# Recognition of a Plasmid Stabilization Protein by a Three-Helix Minibinder: A Case Study

The target is a plasmid stabilization protein from Cytophagales, possibly a single domain of it. The binder is a minibinder of 65 residues.

Target sequence: MKIQSHGSFERDLKKLPDAVLDEIEKIYVAIEEAQSLNDLTYSVRKMEGNKKLKAFRLRLGENSDYRIGFYLEGDTVVLSRILNRKDIYKKFPPKK

Starting binder sequence: NAFNDVVEYLLKLTGKKRIDDVTEEELEKYASEIMREMVKRGYPASNVDVVFLLLEERRERVAAQ

The site on the target combined helical residues (Phe9 to Asp18, and Leu21 to Glu33) with the strand residues Lys2 to Ser5 and nearby loop positions. It offered a greasy surface, including Leu13, Leu21, Ile24, Tyr28 and Val29, ringed by charge: acidic Asp18, Asp22, Glu25, Glu32 and Glu33, and basic Lys2 and Lys14.

The starting binder met it mainly with its third helix. There Leu53 and Leu54 covered the greasy patch, Arg58 and Arg61 paired with acidic residues, Glu57 and Glu60 paired with Lys14, and Asn47 hydrogen-bonded to the strand. Phe3, on the first helix, lay against Glu25, Tyr28 and Val29. All structures and effects described here were computed from modelled interfaces; none was measured by experiment.

## Round 1: Asp5→Gly and Leu11→Ile

Were this pair of mutations adopted, the target was predicted to be held far more weakly, so the starting design remained the running best. Both binder residues sit on the first helix, and neither had a steady contact with the target. The variant could not be placed dependably, so its contacts cannot be read. Nothing at the interface explains the loss, and the two mutations cannot be separated.

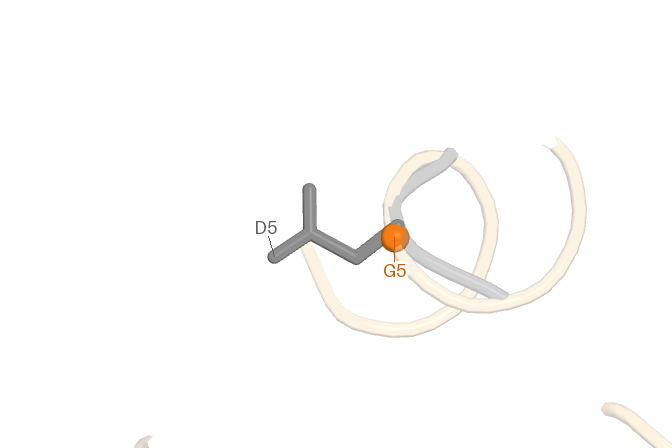
Binder mutations Asp5→Gly and Leu11→Ile, with the variant laid onto the earlier pose; old side chains are gray and new ones orange, and no target residue (blue elsewhere) is close enough to be drawn. In every panel, a dashed line is a polar contact in that particular model; the description keeps to bonds found in a majority of the models.

## Round 2: Arg61→Trp

The complex with the Arg61→Trp variant was predicted to bind far less tightly than the running best, which stood unchanged. Arg61, on the third helix, had bridged target Asp18, hydrogen-bonded to the backbone of Leu13 and Leu16, and lain against Leu21. No trustworthy placement emerged for Trp61. A likely reason is charge: tryptophan is large and aromatic, but it cannot form a salt bridge with Asp18.

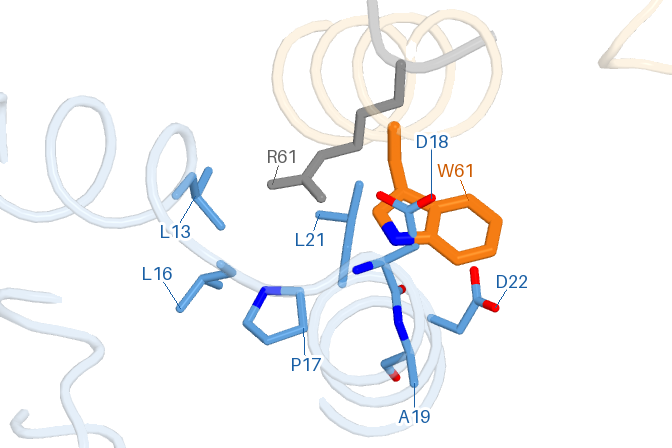
Binder mutation Arg61→Trp, laid onto the earlier pose, near target residues Leu13, Leu16, Asp18 and Leu21.

## Round 3: Glu60→Arg

For Glu60→Arg, the model expected binding to rise, and the mutation was carried forward. Glu60, on the third helix, had formed a salt bridge with target Lys14. Arg60 made only slight contact with that lysine, and neighbouring Glu57 lost its own salt bridge to it as well. The contacts therefore do not explain the gain; on paper, the interface had lost favourable charge pairing.

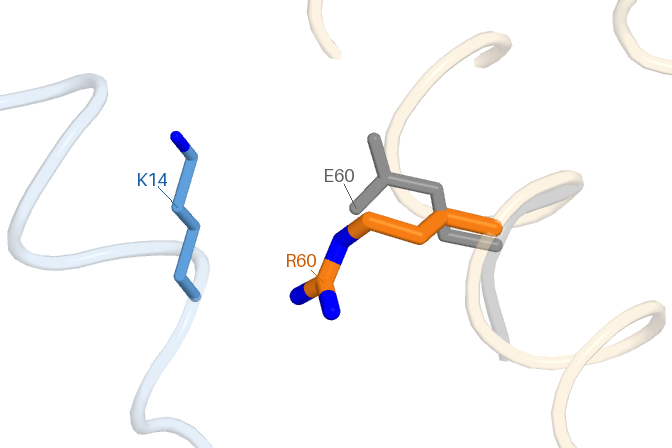
Binder mutation Glu60→Arg beside target residue Lys14.

## Round 4: Asn1→Gln, Pro44→Lys and Arg58→Glu

Predicted engagement of the target by this triple variant waned sharply, and the running best was kept. Asn1 had touched Val29 and Glu33, Pro44 had touched Lys2, and Arg58 had bridged Asp22 and Glu25 while resting on Leu21. In a different pose, Gln1 hydrogen-bonded to the backbone of Leu13 and Leu16, Lys44 bridged Asp22, and Glu58 moved to Gly7. Reversing the charge at 58 probably disfavoured the original acidic surroundings, though the three mutations' shares remain unknown.

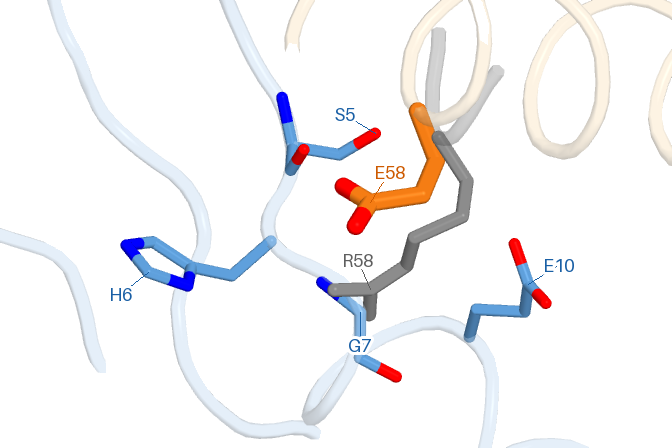
Binder mutation Arg58→Glu, with the old binder laid onto the new pose, near target residues Ser5, His6, Gly7 and Glu10.

## Round 5: Phe3→Leu, Asn47→Asp and Glu57→Gln

Should these three mutations be adopted together, the target was predicted to be held far more weakly; none was retained. Leu3 kept Phe3's contacts with Glu25, Tyr28 and Val29, and Gln57 still lay against Lys14 and Leu21. At the start of the third helix, Asp47 kept its links to Ile3 but lost Asn47's side-chain hydrogen bond to the backbone of Met1 and its packing on Lys2 and Ile3. It also brought a negative charge near Glu32, a plausible contributor to the loss, though not an isolated one.

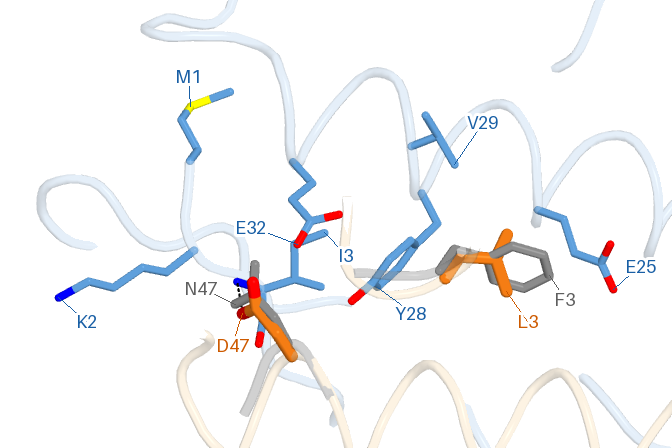
Binder mutations Asn47→Asp and Phe3→Leu near target residues Met1, Lys2, Ile3, Glu25, Tyr28, Val29 and Glu32.

## Round 6: Val22→Ala

The complex with the Val22→Ala variant was predicted to bind more tightly than the running best, and so replaced it. Position 22 lies in a binder loop, with no steady target contact either before or after the change. Alanine is smaller than valine, but the contacts give no reason for the improvement, which must have come from something other than direct touch at this position.

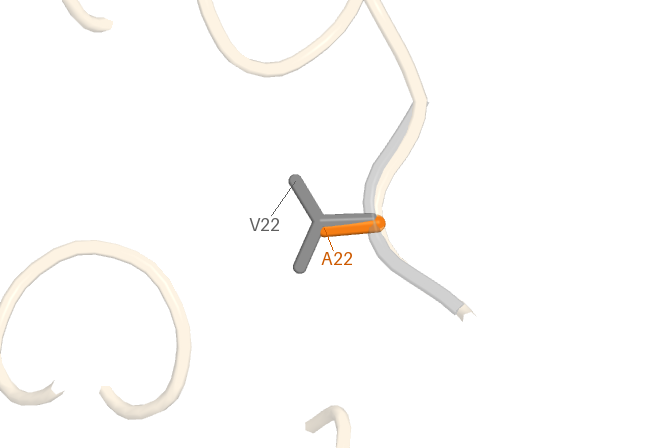
Binder mutation Val22→Ala, with no target residue close enough to be drawn.

## Round 7: Leu54→Val

For Leu54→Val, the model expected binding to fall, by a clear but not extreme margin, and leucine was kept. Leu54, on the third helix, had lain against target Leu13, Glu25 and Tyr28. Val54 only grazed Leu13, Leu21 and Ile24. The shorter side chain probably filled this greasy patch less well. Asn1 also lost its hydrogen bond to Glu33.

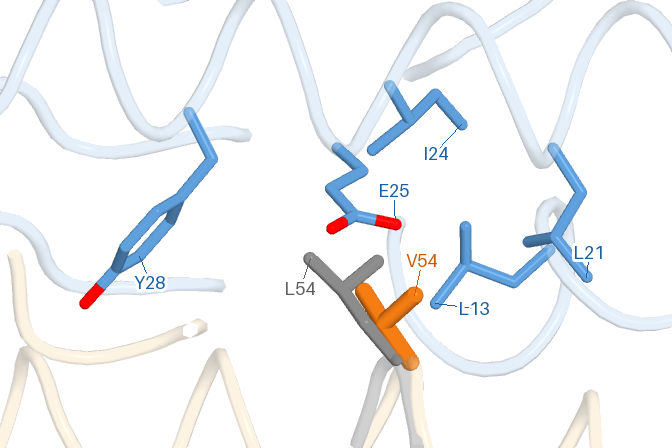
Binder mutation Leu54→Val near target residues Leu13, Leu21, Ile24, Glu25 and Tyr28.

## Round 8: Val51→Leu, Leu54→Ile and Arg61→Tyr

Predicted engagement by this triple variant waned sharply, leaving the running best in place. The binder settled in a different pose. Position 51 exchanged Tyr28 for Leu21, while Ile54 touched Phe9, Leu13 and Tyr28. Tyr61 lay on Gln4, without Arg61's salt bridge to Asp18 or its hydrogen bonds to the backbone of Leu13 and Leu16. Loss of the positive charge at 61 may have contributed, but the mutations were not separated.

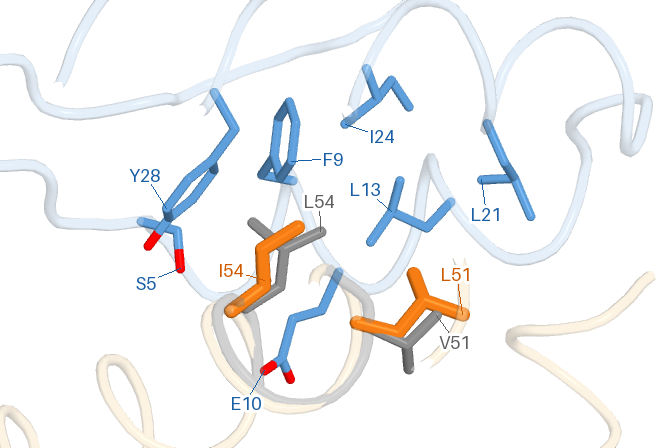
Binder mutations Leu54→Ile and Val51→Leu, with the old binder laid onto the new pose, near target residues Phe9, Leu13, Leu21 and Tyr28.

## Round 9: Arg58→Phe

Were Arg58→Phe adopted, the target was predicted to be held far more weakly, and arginine stayed. Phe58 preserved the packing on Leu21 but gave up the salt bridges with Asp22 and Glu25. An uncharged aromatic ring cannot replace those pairings, which probably accounts for much of the loss. Asn1 also lost its hydrogen bond to Glu33, and Asn47 a backbone hydrogen bond with Ile3.

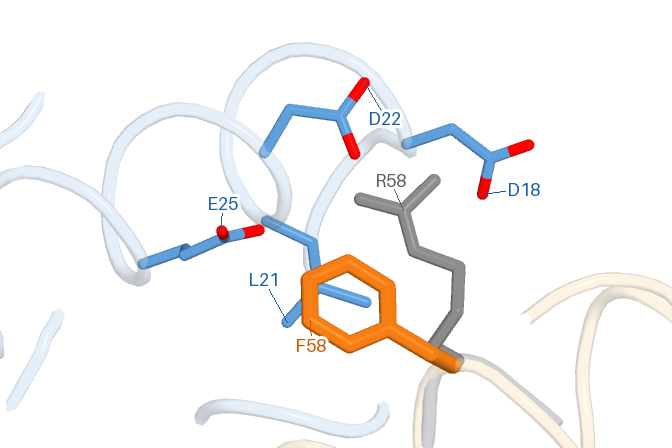
Binder mutation Arg58→Phe near target residues Asp18, Leu21, Asp22 and Glu25.

## Round 10: Asn1→Ser

The complex with the Asn1→Ser variant was predicted to bind about as tightly as the running best, so the mutation was not taken up. Ser1, in the opening loop, still lay against Val29 but no longer hydrogen-bonded to Glu33. Serine is smaller and still polar; the result suggests that the bond to Glu33 contributed little in this setting.

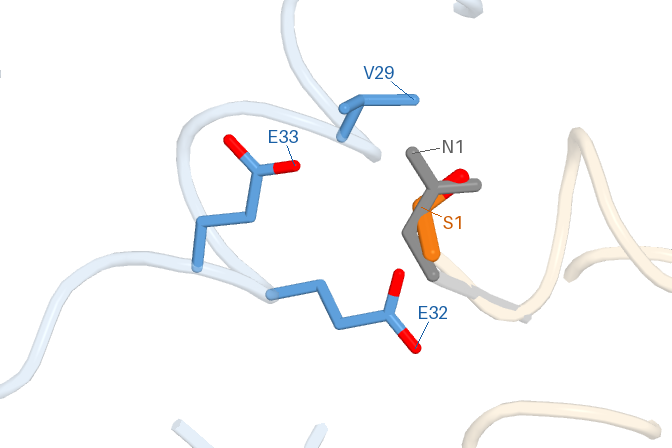
Binder mutation Asn1→Ser near target residues Val29, Glu32 and Glu33.

## Round 11: Leu53→Ile, Leu54→Asn and Glu57→Asp

For this triple variant, the model expected binding to fall steeply, and the running best was unchanged. All three positions lie on the third helix. Leu53 had rested on Glu10, Leu54 on Leu13, Glu25 and Tyr28, and Glu57 on Lys14 and Leu21. The replacements gave no reliable arrangement from which to read contacts. Polar asparagine is a poor match for the greasy surroundings of position 54, a possible factor among three.

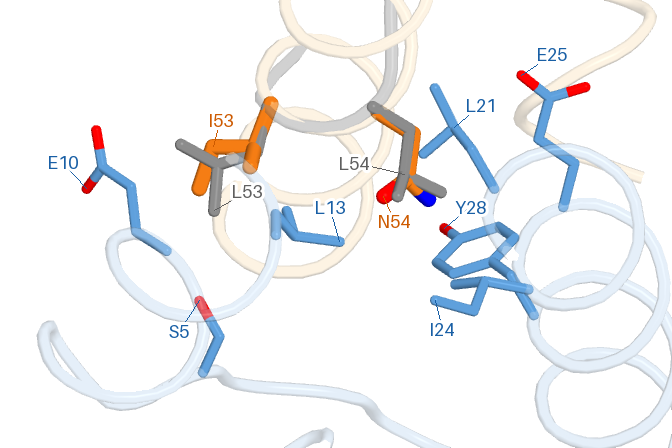
Binder mutations Leu53→Ile and Leu54→Asn, laid onto the earlier pose, near target residues Glu10, Leu13, Glu25 and Tyr28.

## Round 12: Asn1→Tyr and Arg58→Val

Predicted engagement by this double variant waned sharply, and neither mutation was kept. Tyr1 still lay against Val29 but lacked the hydrogen bond to Glu33. Val58 merely brushed Leu21 and Glu25, and the salt bridges to Asp22 and Glu25 were gone. Asn47 also lost its hydrogen bond to the backbone of Met1. Losing the charge at 58 is the likelier cause, by inference from the Phe58 result.

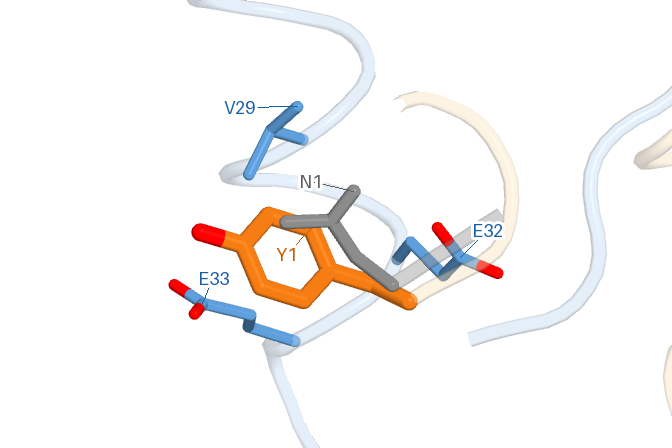
Binder mutation Asn1→Tyr near target residues Val29, Glu32 and Glu33.

## Round 13: Asn47→Leu, Glu57→Gly and Arg58→Glu

Should this trio be adopted, the target was predicted to be held far more weakly, so the running best stood. The pose changed. Leu47 lay on Asp18 and Leu21 instead of the strand, Gly57 made slight contact with Gln4, Ser5 and Tyr28, and Glu58 met Ser5 and His6. Leucine's side chain cannot make the hydrogen bonds that Asn47 made to the backbone of Met1 and Ile3, one plausible reason among several.

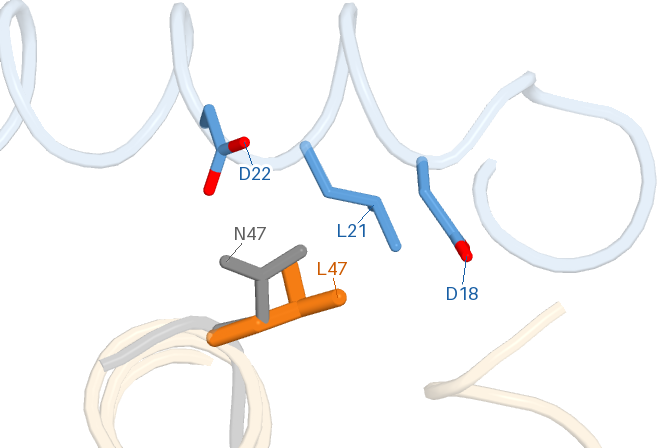
Binder mutation Asn47→Leu, with the old binder laid onto the new pose, near target residues Asp18, Leu21 and Asp22.

## Round 14: Phe3→Met and Glu56→Arg

The complex with this double variant was predicted to bind more tightly than the running best, and both mutations were carried forward. Met3 kept Glu25 and Tyr28 but lost Val29. Arg56, like Glu56 before it, had no steady target contact. Elsewhere, Leu53 gained Phe9, Asn1 lost its hydrogen bond to Glu33, and Arg60 came near like-charged Lys14. This mixed picture does not explain the gain or assign it to either mutation.

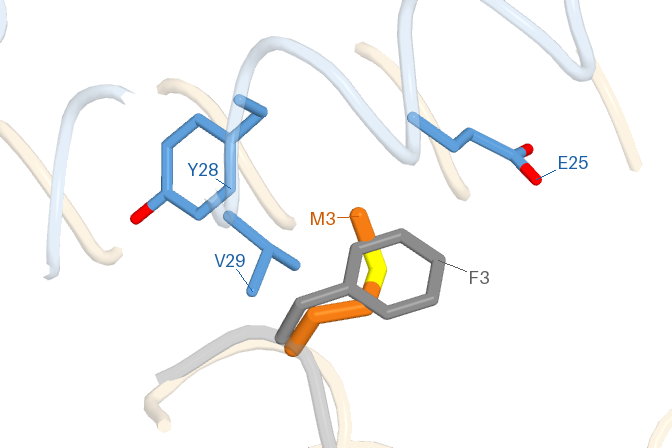
Binder mutation Phe3→Met near target residues Glu25, Tyr28 and Val29.

## Round 15: Met3→Phe, Asn4→Tyr and Arg59→Leu

For this triple variant, the model expected binding to rise, and all three mutations were carried forward. Phe3 regained Val29, and Tyr4, previously a contact-free asparagine, now lay against it too. Asn1 gained a hydrogen bond to the backbone of Val29 and packing on Glu32. Leu54 exchanged Glu25 for Ile24, while Arg58 kept Glu25 but lost Asp22 and Leu21. Leu59 touched nothing steadily. Added aromatic surface near Val29 probably helped, though the mutations were not tested apart.

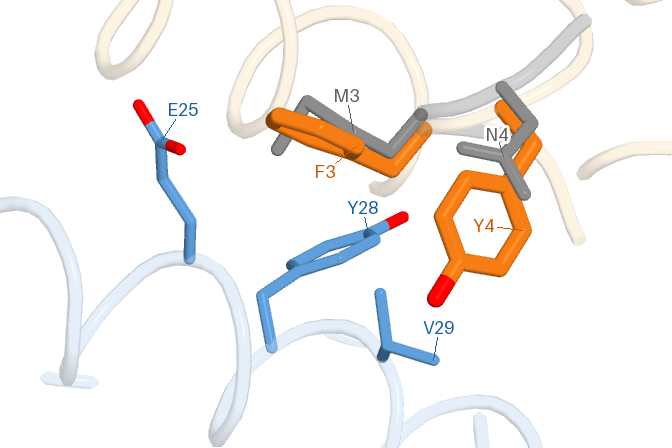
Binder mutations Met3→Phe and Asn4→Tyr near target residues Glu25, Tyr28 and Val29.

## Round 16: Tyr4→Ala and Glu57→Gln

Predicted engagement by this double variant waned sharply, and the running best was retained. Ala4 lost Val29 and only grazed Glu32, as expected of a much smaller side chain. The pose shifted: Gln57 left Leu13 and Lys14 for Asp18 and Asp22, hydrogen-bonding to the latter, while Ser46 and Asn47 gained hydrogen bonds to the backbone of Ser5. These new bonds did not offset the predicted loss, whose source remains shared between the two mutations.

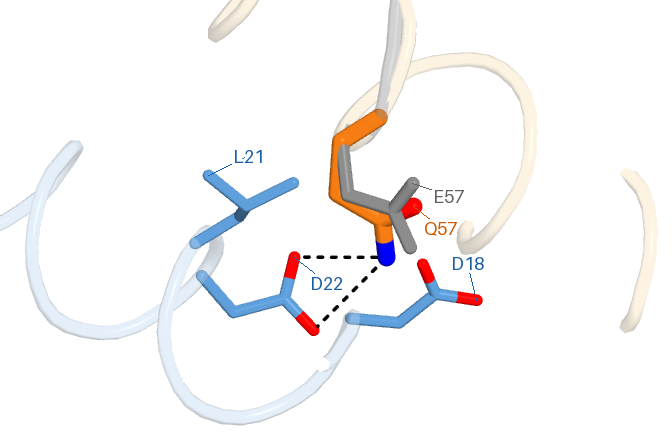
Binder mutation Glu57→Gln, with the old binder laid onto the new pose, near target residues Asp18, Leu21 and Asp22.

## Round 17: Asn1→Leu and Tyr43→Pro

Were this pair adopted, the target was predicted to be held far more weakly, and neither mutation was kept. Leu1 lost the hydrogen bond to the backbone of Val29 and the packing on that residue, resting instead on Glu32 and Glu33. Pro43 lost Tyr43's contact with Glu32, and Leu54 lost Ile24. A greasy leucine beside two acidic residues is a poor polarity match, though the proline may have mattered as much.

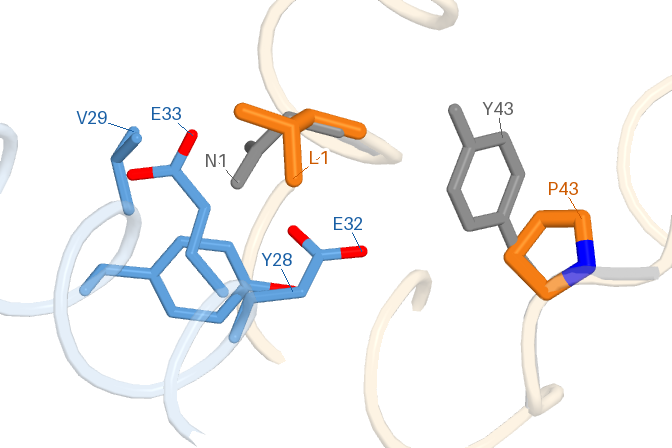
Binder mutations Asn1→Leu and Tyr43→Pro near target residues Tyr28, Val29, Glu32 and Glu33.

## The final design and what the target wants

The overall best was the variant from Round 15, predicted to bind far more tightly than the starting design. It differs from the start by Asn4→Tyr, Val22→Ala, Glu56→Arg, Arg59→Leu and Glu60→Arg.

Final binder sequence: NAFYDVVEYLLKLTGKKRIDDATEEELEKYASEIMREMVKRGYPASNVDVVFLLLRERLRRVAAQ

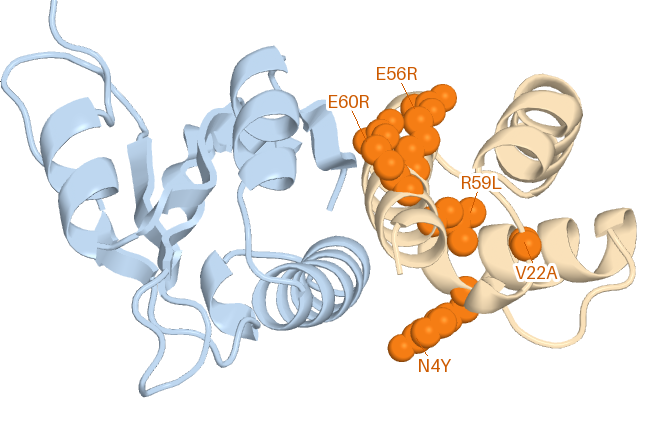
The whole final complex, with the target in pale blue, the binder in pale orange, and the side chains that differ from the start as orange spheres.

The predictions favor a third helix that combines a greasy face with well-placed positive charge. Position 54 favors leucine over valine, the one replacement tested alone, against Leu13, Ile24 and Tyr28. Positions 58 and 61 favor arginine, facing Glu25 and Asp18 respectively; single aromatic replacements at each were predicted to be costly. Leu53 and Glu57 are best left in place, though their replacements were tried only in groups. The same caution applies to Asn47, whose polar side chain reaches the backbone of Met1 and Ile3.

On the first helix, Phe3 and Tyr4 offer aromatic surface to Tyr28 and Val29. Methionine at 3 also appeared in an improved design, so an aromatic there is not strictly required. Position 1 accepted serine with little predicted change, while larger replacements appeared only in losing combinations.

The predictions advise against removing or reversing the positive charge at 58, and against trading Arg61's charge for an aromatic ring. They also warn against judging by contacts alone: Glu60→Arg and Val22→Ala each improved the prediction without a better local contact to show for it.